Mutations in a nanobody against a polymerase nucleotidyl transferase domain

The target is a polymerase nucleotidyl transferase domain-containing protein from Thermodesulfobacteriota.

Target sequence: MVTTHMTDIVHEFKQAVAAKYTVTDMWLFGSNARGDATEESDIDIFLQLADLTKDMEQDVYNMAYDLELKYDCLIDVILLSDAVVKTHSNHLPIYRNILREGVRL

Starting nanobody, numbered sequentially along the chain: QVKLQESGGGLVQPGESLTLSCAVSVRVEDAVNTGWYRQAPGKQREMVASIDKGGGLYYLDSVKGRFTVSRDNTKNTVKLQMNSLKPEDTAIYYCNALFLIGGTFYEYWGQGTQVTVSS

Backbone model:
């Protein structure tokens, strides 16, 4: 079960990204999704945006970094576009694992 | 900064063979997936064949047994051997590579090479 603290952090991150960009999908994965995370575990996020440019990528990572500083945590973001999912979803084991084992946010 | 360049397209008759080659400007073994897509006039681009980092293979059903994808990590190339070509194989063939760098998936496309199988 995710903690209230971690839930607040992920919600704030989702809100920050969604305020500027079209979020197609967002998933929690890794130890937090499996239920074996501790309070000190990294927050592993899979984030799919409708479009993805270098500027958007930098901005998303800056948003995550700001929250890491605010909450003294580690946020790892796997970032991809709708185009990459369309082209490669059948051939991305990590993508299939996230859809199977992740928690949709 | 990753560049992909296709070669080997051309005009052939039904039943003939062609080999497409894709030169990759970085270590091709670092790619999560590499492969070949094609687009015929008025149709959507479709995956033809691919090879993943671990050597896992995919083929479109209509090309299985006729096409073979391979990767040469020493030469940084991905090849598509196309045997028993049919008119319905006529298309622009594109090389694609997917990389995971710093948490972001980046895909790269070549410019395409025309394959025309006369009817």
């Amino acid at each position: 079960m995710v903690t209230t603290h971690m839930t607040d952090i992920v919600h704030e991150f989702k809100q920050a990204v969604a305020a500027k960009y079209t979020v197609t999908d967002m998933w929690l994965f890794g130890s937090n999704a499996r239920g074996d995370a501790t309070e000190e575990s990294d927050i592993d996020i899979f984030l799919q945006l409708a479009d993805l440019t270098k500027d958007m990528e930098q901005d998303v990572y800056n948003m995550a970094y700001d929250l890491e500083l605010k909450y003294d945590c580690l946020i790892d973001v796997i970032l991809l576009s709708d185009a990459v999912v369309k082209t490669h979803s059948n051939h991305l084991p990590i993508y299939r694992n996230i859809l199977r084992e992740g928690v949709r946010l | 900064q990753v560049k992909l360049q296709e070669s080997g397209g051309g005009l052939v008759q039904p039943g003939e063979s062609l080999t497409l080659s894709c030169a990759v400007s970085v270590r091709v073994e670092d790619a999560v997936n590499t492969g070949w897509y094609r687009q015929a006039p008025g149709k959507q681009r479709e995956m033809v064949a691919s090879i993943d980092k671990g050597g896992g293979l995919y083929y479109l059903d209509s090309v299985k047994g006729r096409f073979t994808v391979s990767r040469d990590n020493t030469k940084n190339t991905v090849k598509l051997q196309m045997n028993s070509l049919k008119p319905e194989d006529t298309a622009i063939y594109y090389c694609n590579a997917l990389f995971l760098i710093g948490g972001t998936f980046y895909e790269y496309w070549g410019q395409g090479t025309q394959v025309t199988v006369s009817s």

All structures and outcomes described here are computational predictions, not measurements.

The first mutant carries E107D in the binder's CDR3, and the predicted outcome for binding is essentially no change. E107 lies against target V84 and hydrogen-bonds to target H88. The shorter aspartate keeps that bond and packs against H88, which may offset the loss of V84 contact by both this residue and binder L98. The starting sequence remains the working design.

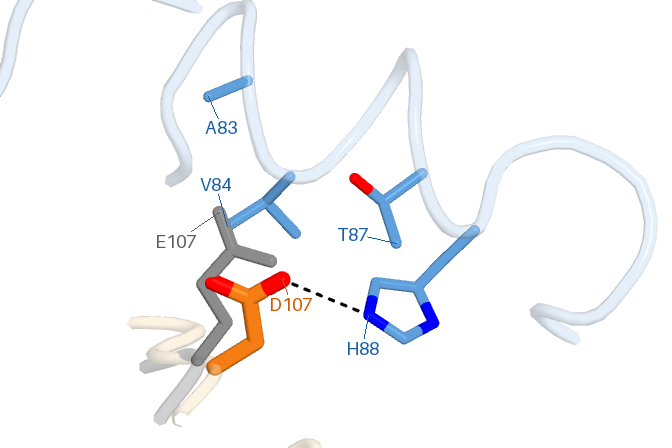
E107D beside target V84 and H88, with the old side chain gray, the new one orange and target residues blue. Only one of the repeated predictions is pictured each time, with dashes for its possible hydrogen bonds; the text goes by what most predictions agree on, which may be fewer bonds.

Carrying F105Y in CDR3, the nanobody is predicted to be a stronger binder than the working design. Either ring sits among target I78, L80, L92 and I94, while the backbone hydrogen-bonds to that of target L79. The added hydroxyl finds no new partner and binder L98 loses touch with target L92, so the contacts do not explain the gain. F105Y is carried forward.

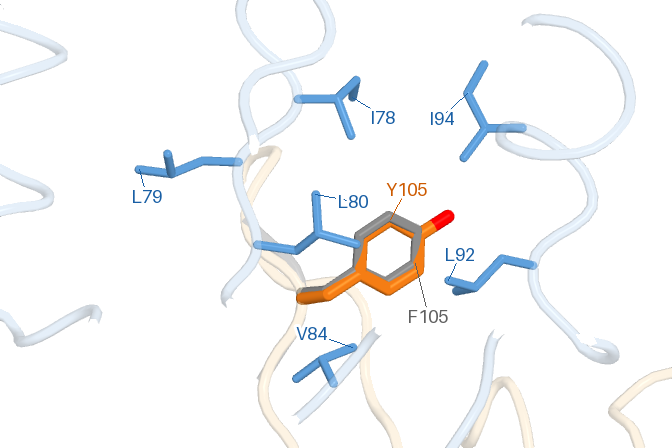
F105Y among target I78, L80, L92 and I94.

According to the prediction, the CDR3 mutant L98N/Y106F binds far worse than the working design. Binder L98 packs against target V84 and H88, and binder Y106 hydrogen-bonds to target E57. Neither replacement holds a lasting contact, and the nanobody docks differently. Exchanging a hydrophobic side chain for an amide plausibly contributes, but the two effects cannot be separated. Both mutations are dropped.

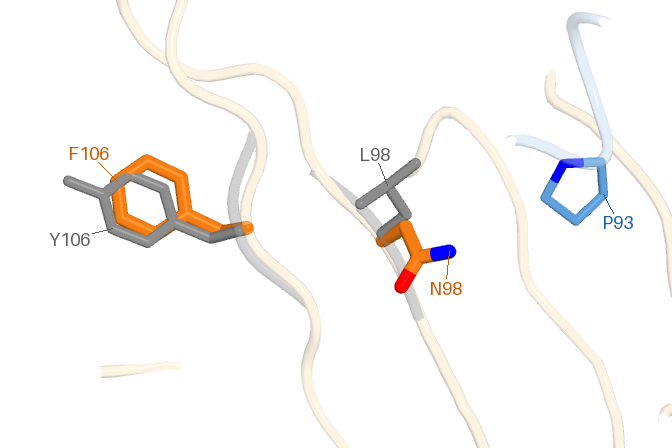
L98N/Y106F with target P93, the old binder superimposed on the new pose.

Introducing E107D again, now alongside Y105, leaves predicted affinity about level. The aspartate gives up target V84 and a hydrogen bond to target T87 but still bonds to target H88, while binder L98 trades target V84 for L92. Either acid seems adequate, and E107 stays.

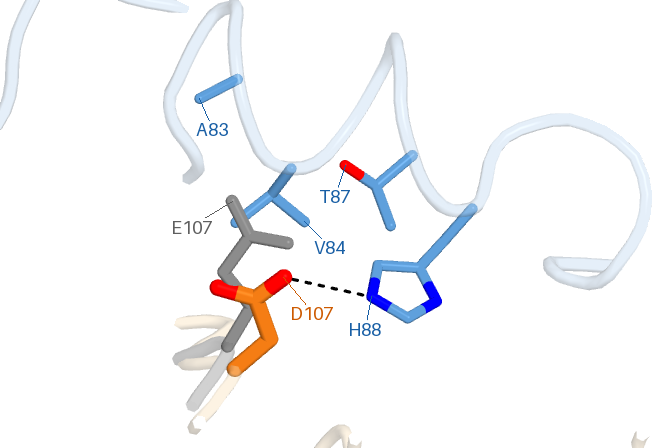
E107D near target V84, T87 and H88.

I would call G103F, in CDR3, neutral for predicted binding. The backbone hydrogen bond to target L79 survives, but the ring adds no contact, and neighbouring binder G102 loses its backbone bond to target Y61. The bulk appears tolerated but unused, and the glycine is retained.

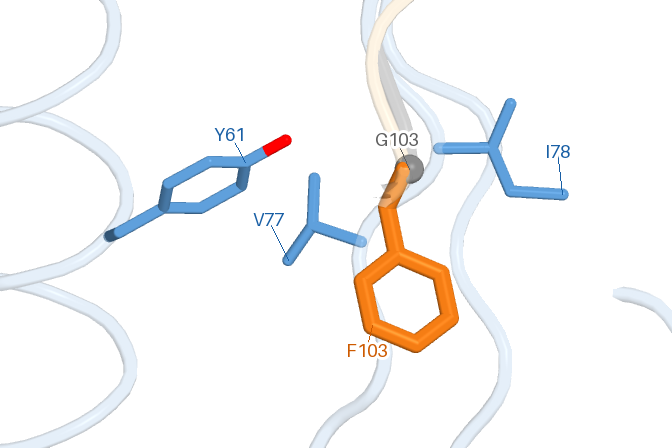
G103F near target Y61, V77 and I78.

N33D in the binder's CDR1 leaves computed binding much as it is. The asparagine touches target H88 and H91 and hydrogen-bonds to H88, whereas the similarly shaped aspartate bonds to both. Binder L98 gains target L92, and binder T104 loses target L79. These exchanges bring no net benefit, so N33 remains.

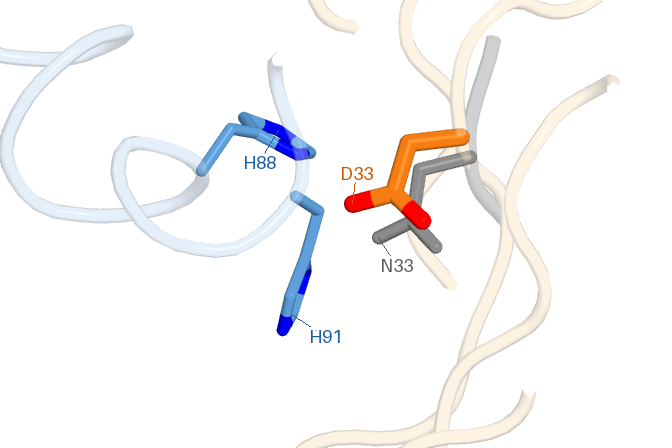
N33D beside target H88 and H91.

The next change is G102Y/T104R in CDR3, and the predicted outcome is a steep decline. In the working design, the G102 backbone hydrogen-bonds to target Y61, while T104 bonds to target E57 and Y61 and packs against E57 and L79. The mutant cannot be placed reliably on the target. Two large side chains may overcrowd this closely fitted stretch, though neither is tested alone, and both are discarded.

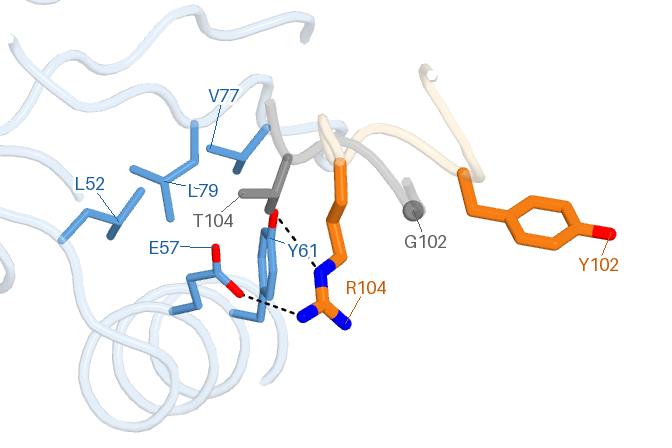
G102Y/T104R near target E57, Y61 and L79.

With G103V, the nanobody is expected to be a weaker binder than the working design. Valine keeps the backbone bond to target L79 and adds packing against target Y61 and V77, but binder G102 loses its bond to Y61 and binder T104 its packing against target E57. Since phenylalanine is tolerated here, branching close to the backbone is a likelier cause than size. The mutation is not kept.

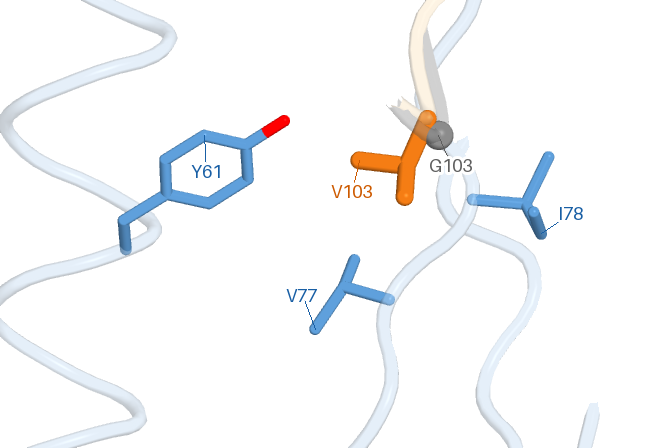
G103V near target Y61, V77 and I78.

The prediction has Y105V binding far worse than the working design. Valine preserves the backbone bond to target L79 and still touches L80, but no longer reaches I78, L92 or I94. Contacts also shift elsewhere: binder Y37 gains a bond to target H88, for example, while binder E107 leaves target V84. This hydrophobic patch seems to need the breadth of a ring, and Y105 is retained.

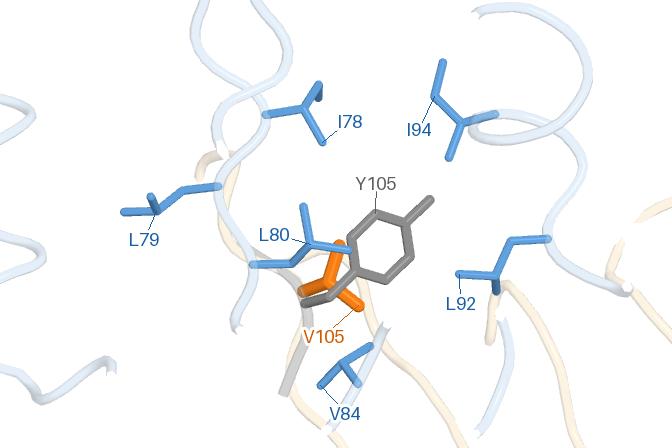
Y105V among target I78, L80, L92 and I94.

Introducing N96Q into CDR3 sharply lowers predicted affinity. Glutamine keeps the asparagine's hydrogen bond to target H88 and adds packing there. However, binder E107 now touches H88 without bonding to it, and binder N33 loses target H91. One extra methylene may be enough to upset the polar arrangement around these histidines, and N96 stays.

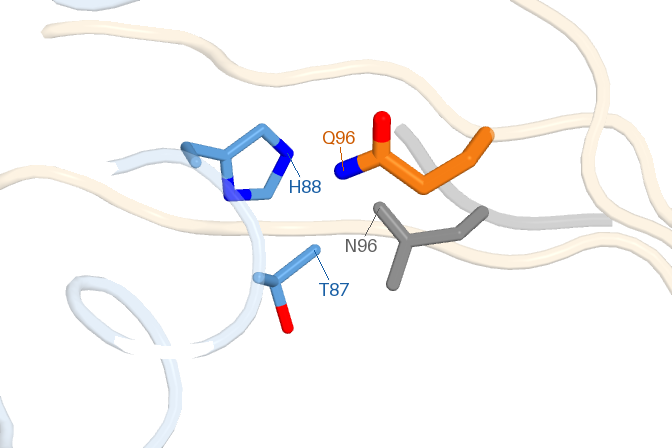
N96Q beside target T87 and H88.

I would count G103N/E107Y a heavy loss for predicted binding. In the working design, G103 pairs with the backbone of target L79, and E107 hydrogen-bonds to target T87 and H88. The mutant gives no trustworthy complex, so its contacts cannot show which mutation is responsible. Neither is adopted.

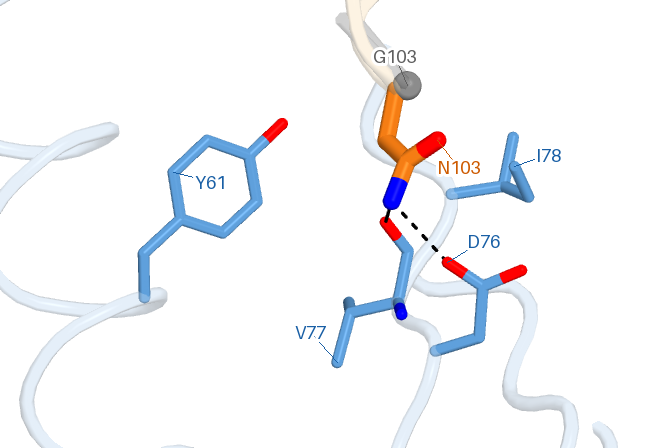
G103N near target Y61, D76, V77 and I78.

N96Y in the binder greatly weakens modelled binding. A bulky ring replaces the small amide that bonds to target H88, and no dependable docking emerges. Together with N96Q, this suggests that the site has little room for anything larger than asparagine. The working design is unchanged.

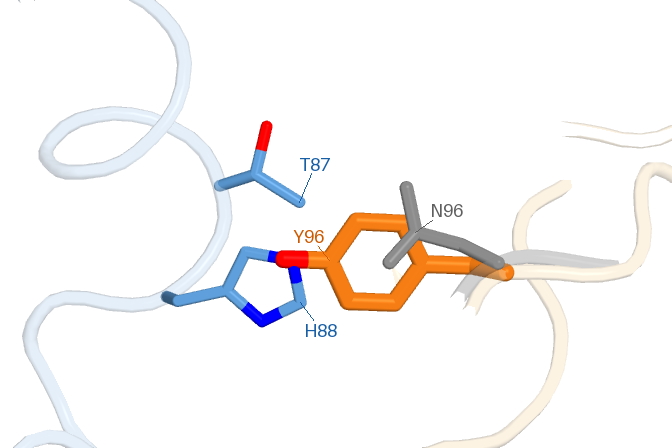
N96Y near target T87 and H88, with the mutant superimposed on the earlier design's pose.

Another mutant combines Y58H/E107K, and the computed outcome is a large decline. Y58, in the binder's CDR2, ordinarily rests against target H91, while binder E107 bonds to target T87 and H88. The mutant's position on the target is uncertain. Lysine reverses the charge and cannot accept hydrogen bonds as glutamate does, but Y58H may also contribute. Both are set aside.

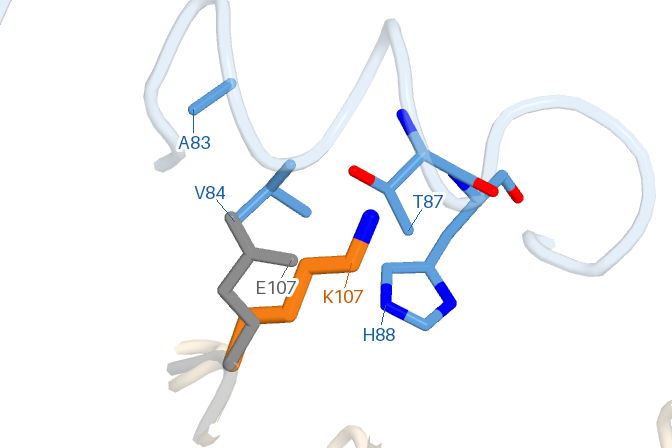
E107K near target V84, T87 and H88, with the mutant superimposed on the earlier design's pose.

Carrying G56K/Y106S, the nanobody is predicted to bind more strongly than the working design. Binder position 56, in CDR2, has no persistent target contact as either glycine or lysine. Serine at 106 gives up the tyrosine's hydrogen bond to target E57 and makes nothing in its place. That bond appears dispensable, but the contacts neither explain the gain nor assign it to one mutation. Both enter the working design.

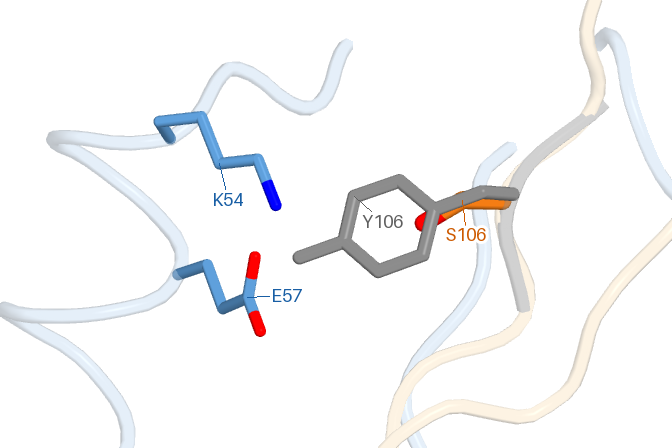
Y106S near target K54 and E57.

By the prediction, N33Q/Y58N binds worse than this working design. Glutamine at binder position 33 still touches target H91 but loses both its bond and its packing to target H88. Asparagine at 58 keeps the contact with H91 and adds a hydrogen bond, while binder S50 loses its own bond to that histidine. The looser hold on H88 may matter, although neither mutation is isolated. The pair is dropped.

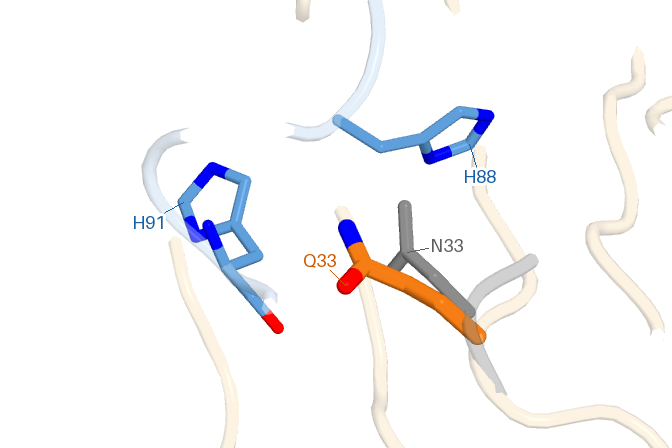
N33Q beside target H88 and H91.

Introducing S106W into CDR3 raises predicted affinity. Where serine has no lasting contact, tryptophan lies against target L52, T53, K54 and E57. Binder L98 also regains target L92, while binder S50 loses its bond to target H91. The broad indole probably helps by covering surface that serine cannot reach, and S106W is kept.

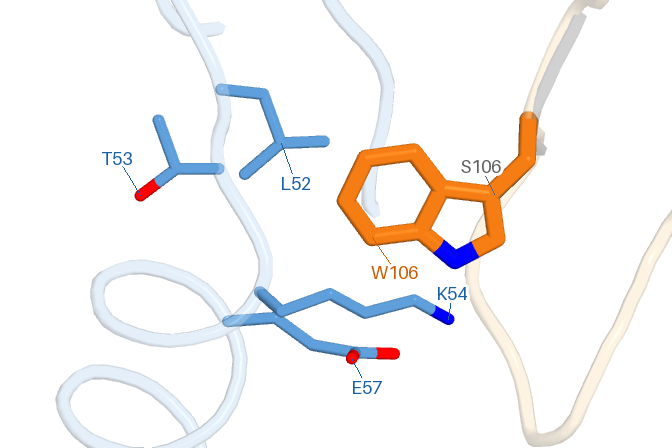
S106W against target L52, T53, K54 and E57.

The best design overall thus carries G56K/F105Y/Y106W relative to the starting nanobody, and is predicted to bind far better, with a confidently modelled interface.

Final sequence: QVKLQESGGGLVQPGESLTLSCAVSVRVEDAVNTGWYRQAPGKQREMVASIDKGGKLYYLDSVKGRFTVSRDNTKNTVKLQMNSLKPEDTAIYYCNALFLIGGTYWEYWGQGTQVTVSS

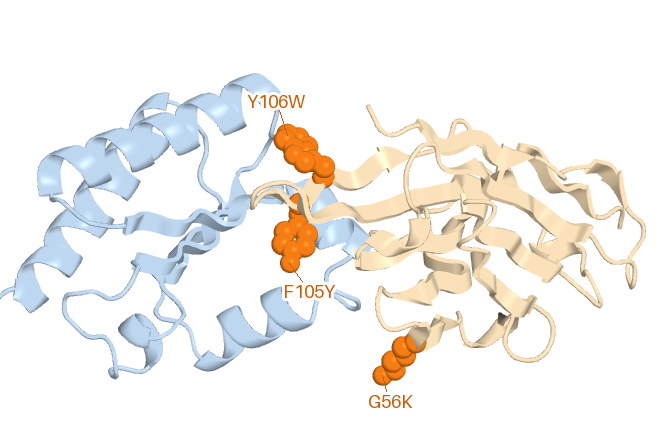
The final complex, with the target pale blue, the binder pale orange and the side chains that differ from the start as orange spheres.

The predictions favour a binder that meets this target mainly through CDR3, with the backbone at positions 103 and 105 hydrogen-bonded to target L79. They favour an aromatic ring at 105, tyrosine over phenylalanine, on the hydrophobic patch of target I78, L80, L92 and I94, and tryptophan at 106 against target L52 to K54 and E57. Around target H88 and H91 they prefer closely fitted polar groups: asparagine at binder position 96, asparagine or aspartate at 33, and either acid at 107. Binder Y58, L98, G102 and T104 seem worth preserving, as does K56, though the evidence for each comes only from double mutants. The changes they disfavour are valine at 103 or 105, a larger side chain at 96, and bulky residues at 102 and 104 together.